Target, an M15 family metallopeptidase from a Gammaproteobacteria bacterium: MTEQTTHAELQSRVRDTLRKLGASADLLEQRRLPVYPDALKLVIADVSASGREHLLVPEAAASWKRMRETAKADGISLIIISAFRSFDRQYKLVSDKLNRGETIREVFAVMAPPGCSEHHTGRALDVGTLGCEPVSEEFAESAAFHWLTRNAARFGFRLSFPRDNQWGFDYEPWHWCYRGEHATED

Starting nanobody, numbered sequentially along its chain: QVQLQESGGGLVQAGGSLRLSCAASGTDEIIESMGWYRQAPGKERELVAGIFSIGDERYADSVKGRFTISRDNAKNTVYLQMNSLKPEDTAVYYCAVLAEGPGDSGRLSLYWGQGTQVTVSS

The two are predicted to dock like this:
């Protein structure tokens, strides 16, 4: 039996981590960010040409595989750039940006604080395609993105951060999250 | 920093063969995707062949059956074997890789080779 962190314990961990990064612990409330515990049951959803394994929860992995095969049949290349990320992995990514001289405001405009990323759930993907710079707005002009806007919903994937999203993140055409094939769209 | 070194281009008669090579350095084992593009004068750059994941290799319709993409993981090298070449295959050929640079914490970038000319005479 697997134990899970309580919501209050997770919020406390997120606030402590924000302080450690030099950010206001109040950011969580100010932006009304959700907190996500790390997924506990993960499977290999895809393996890159170099053998890097990308992990998702079982239902998201199964749906990704079907979506990728349908895209392939339509002549569209979909590549996982990033899938599951642990709390600690997100902390490392944020820390690296800060160490390169980006400000707290700049970093958290484009990525979630550790504990607040949909990637923790094992349901979120950063999607790319060869020939397009990864994790950039250039993806929105690609055939892959246009295919996703027409087709991803029937596989249970939704674009999480459209322009002017409620969380104050920049537009992220690469970020798609599995919400279930029977979930209502919002 | 990831660097790509292309070789194997040149002038060849129609019906001949060439093998392009693209060796990646500055990255150890983190190449997520790779491929070959080509651009003829006055035309858009187009995908010729790509390796998108294990077992997922794709070819432009115009080269299917004639071109084969492959990789050697030990050498971090991608190859394009081009057989039965036609004058319409004349273009600058570019290697593209999606790779993690050294010292980057899982950050992927797109890298392009400098291009190698392939000229097929009739």
């Amino acid at each position: 039996m697997t134990e899970q962190t309580t919501h209050a314990e997770l919020q406390s961990r997120v606030r402590d981590t924000l302080r450690k990064l030099g950010a206001s612990a109040d950011l969580l409330e100010q932006r009304r960010l959700p907190v996500y515990p790390d997924a506990l049951k993960l499977v290999i959803a895809d393996v890159s040409a170099s053998g890097r394994e990308h992990l998702l929860v079982p239902e998201a992995a199964a749906s990704w595989k079907r979506m990728r095969e349908t895209a392939k049949a339509d002549g569209i290349s979909l590549i996982i750039i990033s899938a599951f990320r642990s709390f600690d992995r997100q902390y490392k990514l944020v820390s690296d940006k800060l160490n390169r001289g980006e400000t707290i405001r700049e970093v958290f405009a484009v990525m979630a604080p550790p504990g607040c990323s949909e990637h923790h759930t094992g349901r979120a993907l950063d999607v790319g395609t060869l020939g397009c710079e990864p994790v950039s707005e250039e993806f929105a002009e690609s055939a892959a993105f246009h295919w996703l806007t027409r087709n991803a919903a029937r596989f249970g994937f939704r674009l999480s951060f459209p322009r002017d999203n409620q969380w104050g993140f920049d537009y992220e055409p690469w970020h798609w999250c599995y919400r279930g094939e029977h979930a209502t769209e919002d | 920093q990831v660097q790509l070194q292309e070789s194997g281009g040149g002038l060849v008669q129609a019906g001949g063969s060439l093998r392009l090579s693209c060796a990646a350095s500055g990255t150890d084992e983190i190449i997520e995707s790779m491929g070959w593009y080509r651009q003829a004068p006055g035309k858009e750059r187009e995908l010729v062949a790509g390796i998108f994941s294990i077992g997922d290799e794709r070819y432009a319709d115009s080269v299917k059956g004639r071109f084969t993409i492959s990789r050697d993981n030990a050498k971090n090298t991608v190859y394009l074997q081009m057989n039965s070449l036609k004058p319409e295959d004349t273009a600058v050929y570019y290697c593209a890789v999606l790779a993690e640079g050294p010292g980057d914490s899982g950050r992927l970038s797109l890298y392009w080779g400098q291009g190698t000319q392939v000229t097929v005479s009739s």

All structures and binding outcomes here were predicted by computation, not measured.

The first mutant carried S53T in CDR2, where the binder's Ser53 only grazed target residues Asp46 through Ala49 and Arg68. Binding was evaluated for S53T, which was predicted neither to help nor to hurt. Thr53 packed against Asp46 and Val47, while the binder's Glu32 lost its hydrogen bond to target Ser48 and its packing on Arg52. These changes may have offset each other, and the starting sequence remained the working design.

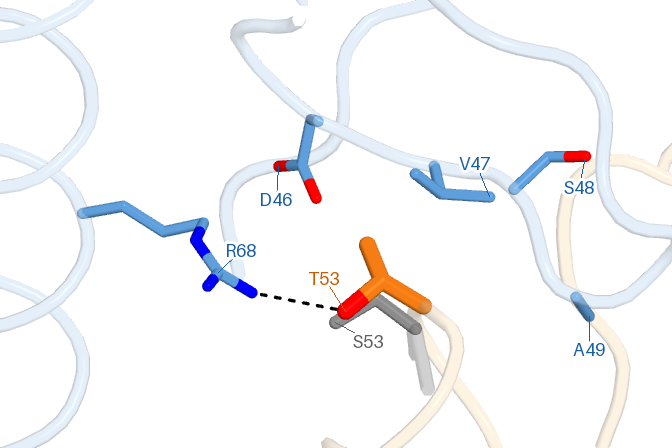
S53T beside target Asp46, Val47 and Arg68, with the old side chain gray, the new one orange and target residues blue. The close-ups each come from a single predicted structure, whose polar contacts are dashed; the description keeps to bonds found in a majority of the models.

R58F replaced a CDR2 arginine that lay against target Lys72 and Ser77 and hydrogen-bonded to the Ile76 backbone. The mutant was predicted to bind more tightly than the working design and took its place. Phe58 gave up the hydrogen bond and packed on Lys72 and Gly75. A neutral, hydrophobic side chain probably suited the lysine's hydrocarbon stem better than another positive charge did.

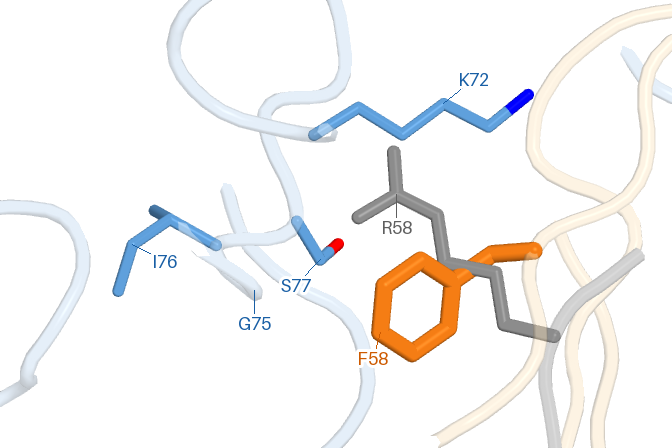
R58F with target Lys72, Gly75, Ile76 and Ser77.

F58L exchanged that ring, which rested on target Lys72 and Gly75, for an aliphatic side chain. In the model, the binder bearing F58L engaged the target about as tightly as the working design did. Leu58 settled against Gly75 and Ser77, suggesting that an uncharged, hydrophobic residue was enough and aromaticity was optional. Phe58 was kept.

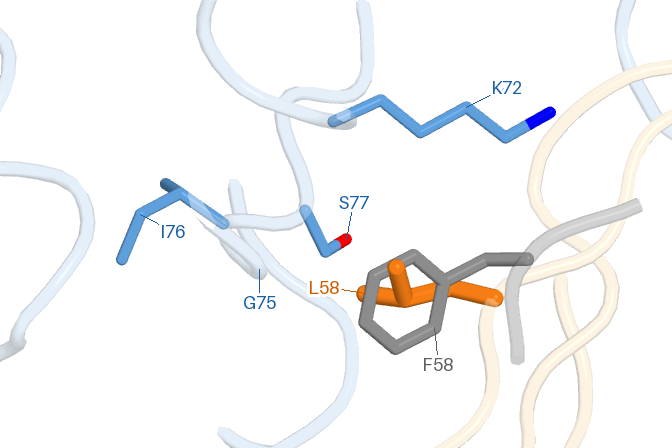
F58L with target Lys72, Gly75, Ile76 and Ser77.

L110F altered CDR3, where Leu110 lay along target Gly131, Cys132 and Glu133 and made a backbone hydrogen bond to Glu133. The mutant's predicted grip was looser than before, and it was set aside. Phe110 kept the hydrogen bond, but its packing moved off Glu133 and onto Leu130. The binder's Ala96 and Leu98 lost contact with Leu130, and its Phe52 with target Ile79. The ring may have been too bulky to sit here without disturbing its neighbors.

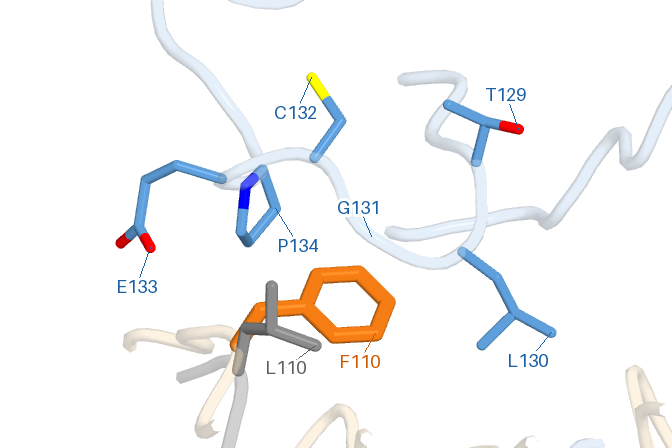
L110F against the target loop from Thr129 to Pro134.

E57R reversed the charge of a CDR2 residue that touched the target only through a backbone hydrogen bond to Lys72. Relative to the working design, the computed interaction was neither stronger nor weaker. Arg57 made the same bond, so the side chain apparently mattered little. Glu57 stayed.

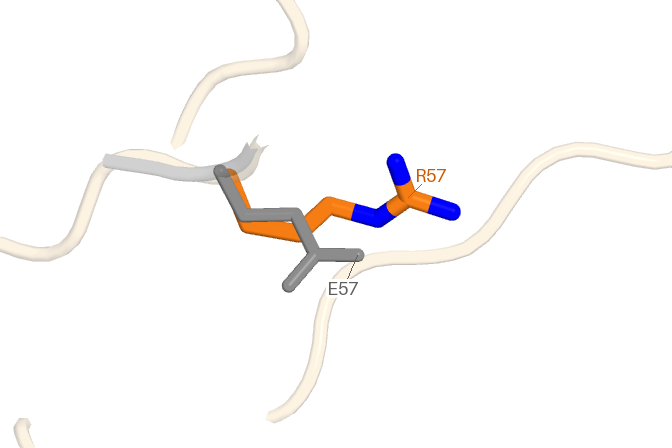
E57R, with no target residue near enough to be drawn.

E32I changed a CDR1 glutamate that formed a salt bridge with target Arg52, hydrogen-bonded to His54, packed on Ser48 and Arg52, and paired backbone to backbone with Ala49. When E32I was introduced, the modelled complex was weaker. Ile32 packed on Ser48 and Ser50 but made none of the polar contacts. The binder's Ile54 and Arg71 also lost their hydrogen bonds to the backbone of target Val47 and Ala49, respectively. The glutamate seemed to anchor this whole stretch and was retained.

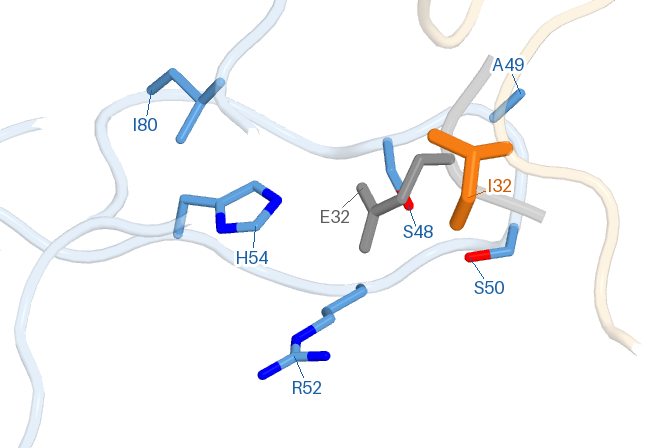
E32I with target Ser48, Ala49, Ser50, Arg52 and His54.

E32V put a smaller hydrophobic residue in place of the same glutamate, the partner of target Ala49, Arg52 and His54. Binding was evaluated for E32V, which was predicted to hurt it. Val32 merely brushed Ser48, Ala49 and Ser50. The binder's Ile54 and Arg71 again lost their hydrogen bonds, as did its Leu110 to target Glu133. Neither branched hydrocarbon replaced the carboxylate, which pointed to a need for charge and hydrogen bonding here. Glu32 stayed.

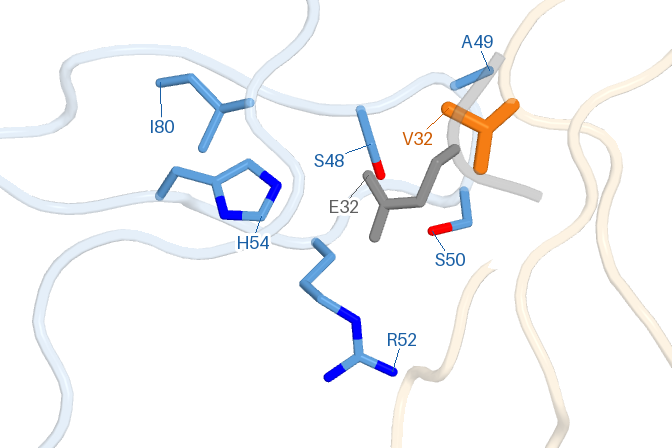
E32V with target Ser48, Ala49, Ser50, Arg52 and His54.

I30R lengthened and charged a CDR1 residue that had only faint contact with target Ser50 and Arg52. The mutant was expected to bind about as tightly as the working design and was not adopted. Arg30 packed against Arg52, but this brought like charges together, perhaps cancelling any benefit.

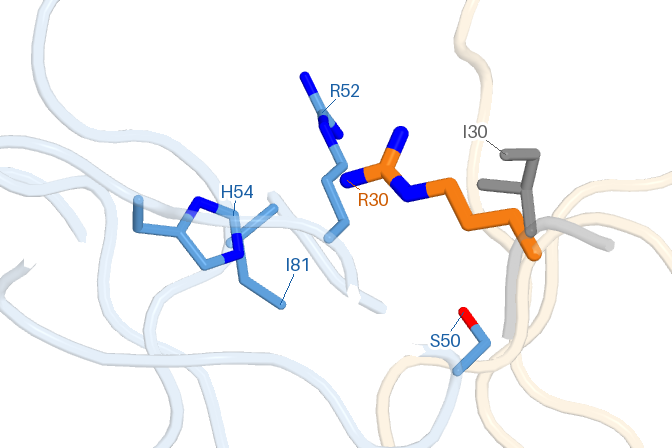
I30R with target Ser50, Arg52, His54 and Ile81.

R107S shortened a CDR3 arginine that had no lasting target contact in the working design. The binder bearing R107S was predicted to engage the target about as tightly as before. Ser107 found no steady partner either, consistent with a position that contributed little. Arg107 was left in place.

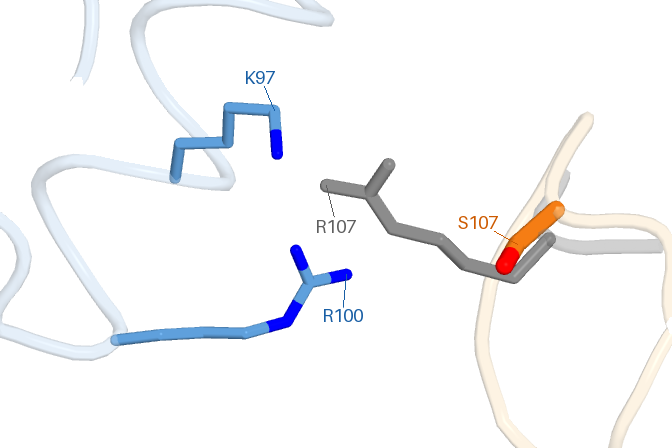
R107S near target Lys97 and Arg100.

L110I moved the branch point of the binder leucine lying along target Gly131, Cys132 and Glu133. The mutant's computed grip was no tighter or looser than before. Ile110 preserved that packing and the backbone hydrogen bond to Glu133. The binder's Ala96 and Leu98 lost contact with target Leu130, as they had with L110F, so those losses alone probably did not explain that earlier result. A medium aliphatic side chain appeared sufficient, and Leu110 was kept.

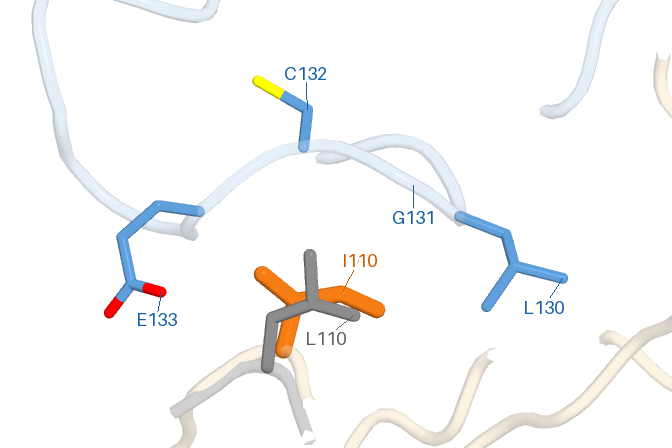
L110I with target Leu130, Gly131, Cys132 and Glu133.

S33A removed the hydroxyl from a CDR1 serine that sat at the edge of contact with target Ala49, Ile79 and Leu130. Relative to the working design, S33A made the predicted interaction stronger, and it was carried forward alongside R58F. Ala33 packed on Ile79. A methyl group likely suited these nonpolar surroundings better than a hydroxyl with no hydrogen-bonding partner on the target.

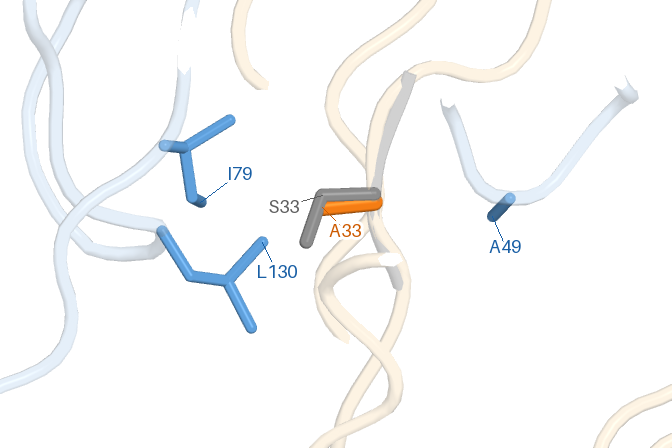
S33A with target Ala49, Ile79 and Leu130.

G35R placed a long, charged side chain at a CDR1 glycine that just reached target Leu130. When G35R was introduced, the complex was predicted to be far weaker, and the mutant was dropped. No reliable binding arrangement emerged, so its contacts could not be read. Most likely, arginine had no room in the closely packed, nonpolar area around Leu130.

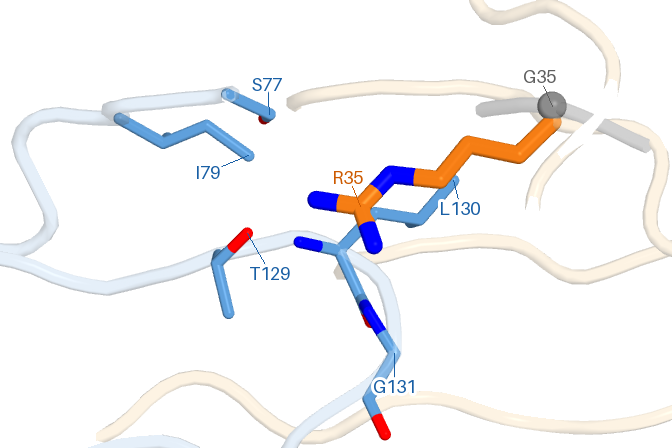
G35R laid onto the earlier design's pose, with target Ser77, Ile79, Thr129, Leu130 and Gly131.

L110P substituted the binder leucine that packed on target Gly131 through Glu133 and bonded to Glu133 through its backbone. Binding was evaluated for L110P, which was predicted to hurt it. Pro110 still touched Cys132 and Glu133 but lost Gly131 and the hydrogen bond. Proline has no backbone NH to donate and restricts the loop's shape, either of which could account for the loss. Leu110 remained.

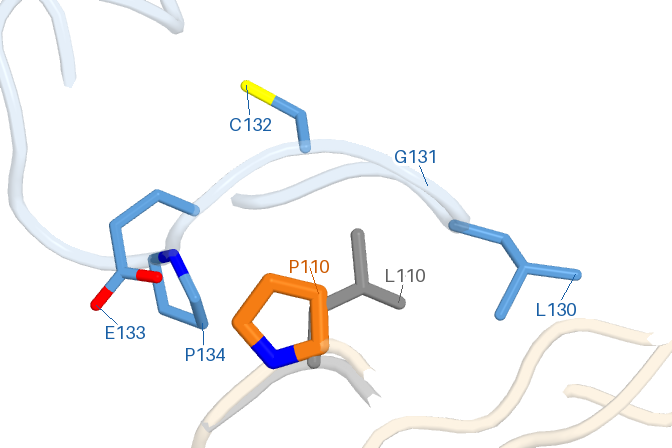
L110P against the target loop from Leu130 to Pro134.

L108F enlarged a CDR3 leucine that packed on target Ile81. The mutant was predicted to bind more tightly and became the working design. Phe108 kept Ile81 and also reached Pro134, plausibly because the ring could span both nonpolar side chains. The binder's Asp104 gained a salt bridge with target Arg52. In CDR1, Glu32 gained hydrogen bonds to target Ser48 and Ser50 while Glu29 and Ile31 lost theirs to Ser50. That rearrangement had also accompanied L110P, so it was unlikely to explain the gain by itself.

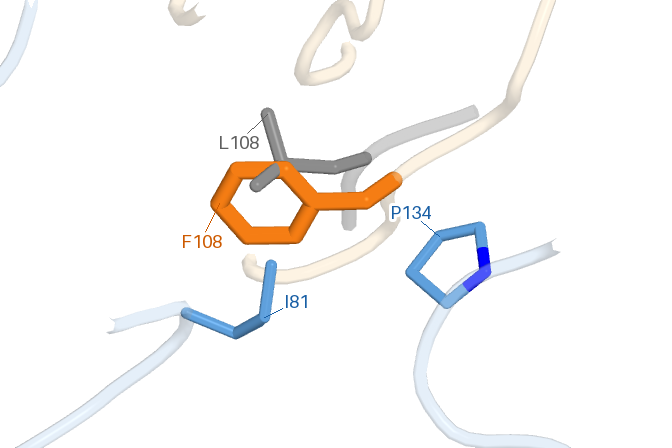
L108F with target Ile81 and Pro134.

S105D added a negative charge at a CDR3 serine that lightly touched target Arg89 and Leu93. In the model, the binder bearing S105D engaged the target less tightly than the working design did, and it was not kept. Asp105 only skimmed Arg52 and Arg89, forming no salt bridge. The binder shifted on the target, and its Glu32 lost hydrogen bonds to target Ser48, Ala49 and Ser50. An unpaired charge may have been costly, though the contacts did not settle the cause.

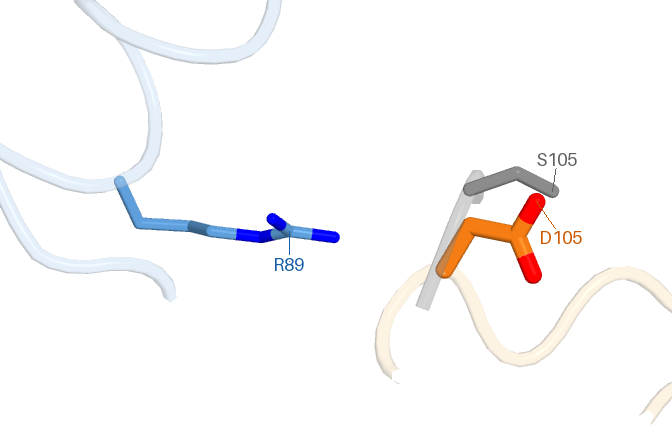
S105D near target Arg89.

S53M replaced the CDR2 serine, which by then hydrogen-bonded to target Asp46 and Arg68. The mutant's predicted grip was about the same as before, and Ser53 stayed. Met53 held no steady contact, so the serine's bonds appeared dispensable. The binder shifted and its Glu32 lost the same hydrogen bonds as with S105D, suggesting that those losses alone had not weakened that mutant.

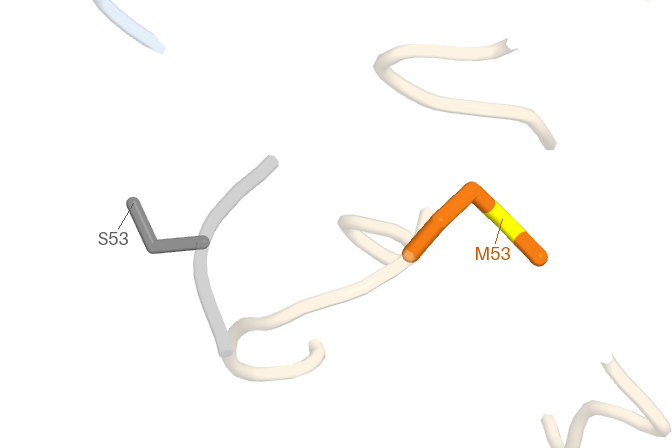
S53M with the old binder laid onto the new pose and no target residue near enough to be drawn.

The best design overall combined R58F, S33A and L108F. It was predicted to bind far better than the starting nanobody, with a confidently modelled interface.

Its sequence was: QVQLQESGGGLVQAGGSLRLSCAASGTDEIIEAMGWYRQAPGKERELVAGIFSIGDEFYADSVKGRFTISRDNAKNTVYLQMNSLKPEDTAVYYCAVLAEGPGDSGRFSLYWGQGTQVTVSS

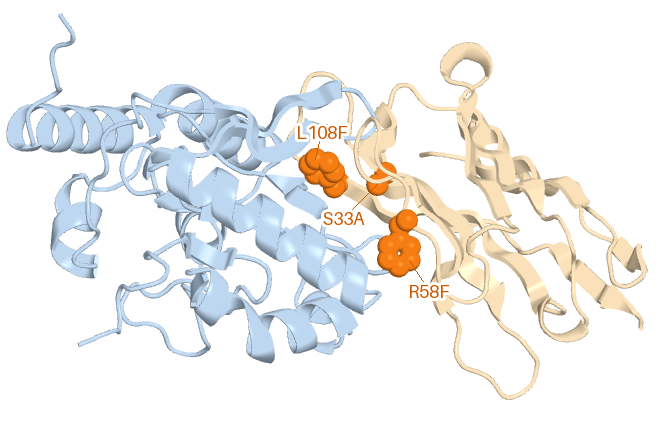
The final complex, with the target pale blue, the binder pale orange and the side chains that differ from the start as orange spheres.

Taken together, the predictions favored a polar anchor combined with well-fitted hydrophobic packing. The anchor was the binder's Glu32, facing target Arg52 and the Ser48 to Ser50 stretch. On the binder, the preferred packing residues were alanine at 33 against target Ile79, phenylalanine or leucine at 58 near Lys72 and Gly75, phenylalanine at 108 across Ile81 and Pro134, and leucine or isoleucine at 110 along Gly131 to Glu133. The binder's Tyr37, Phe52, Ile54 and Leu98 added packing, and its Asp56, Glu100 and Asp104 paired with basic target residues, although none of these was varied.

Binder positions 30, 53, 57 and 107 tolerated the mutations tried without predicted gain. The predictions argued against branched hydrophobic residues at 32, arginine in place of Gly35, phenylalanine or proline at 110, and aspartate at 105.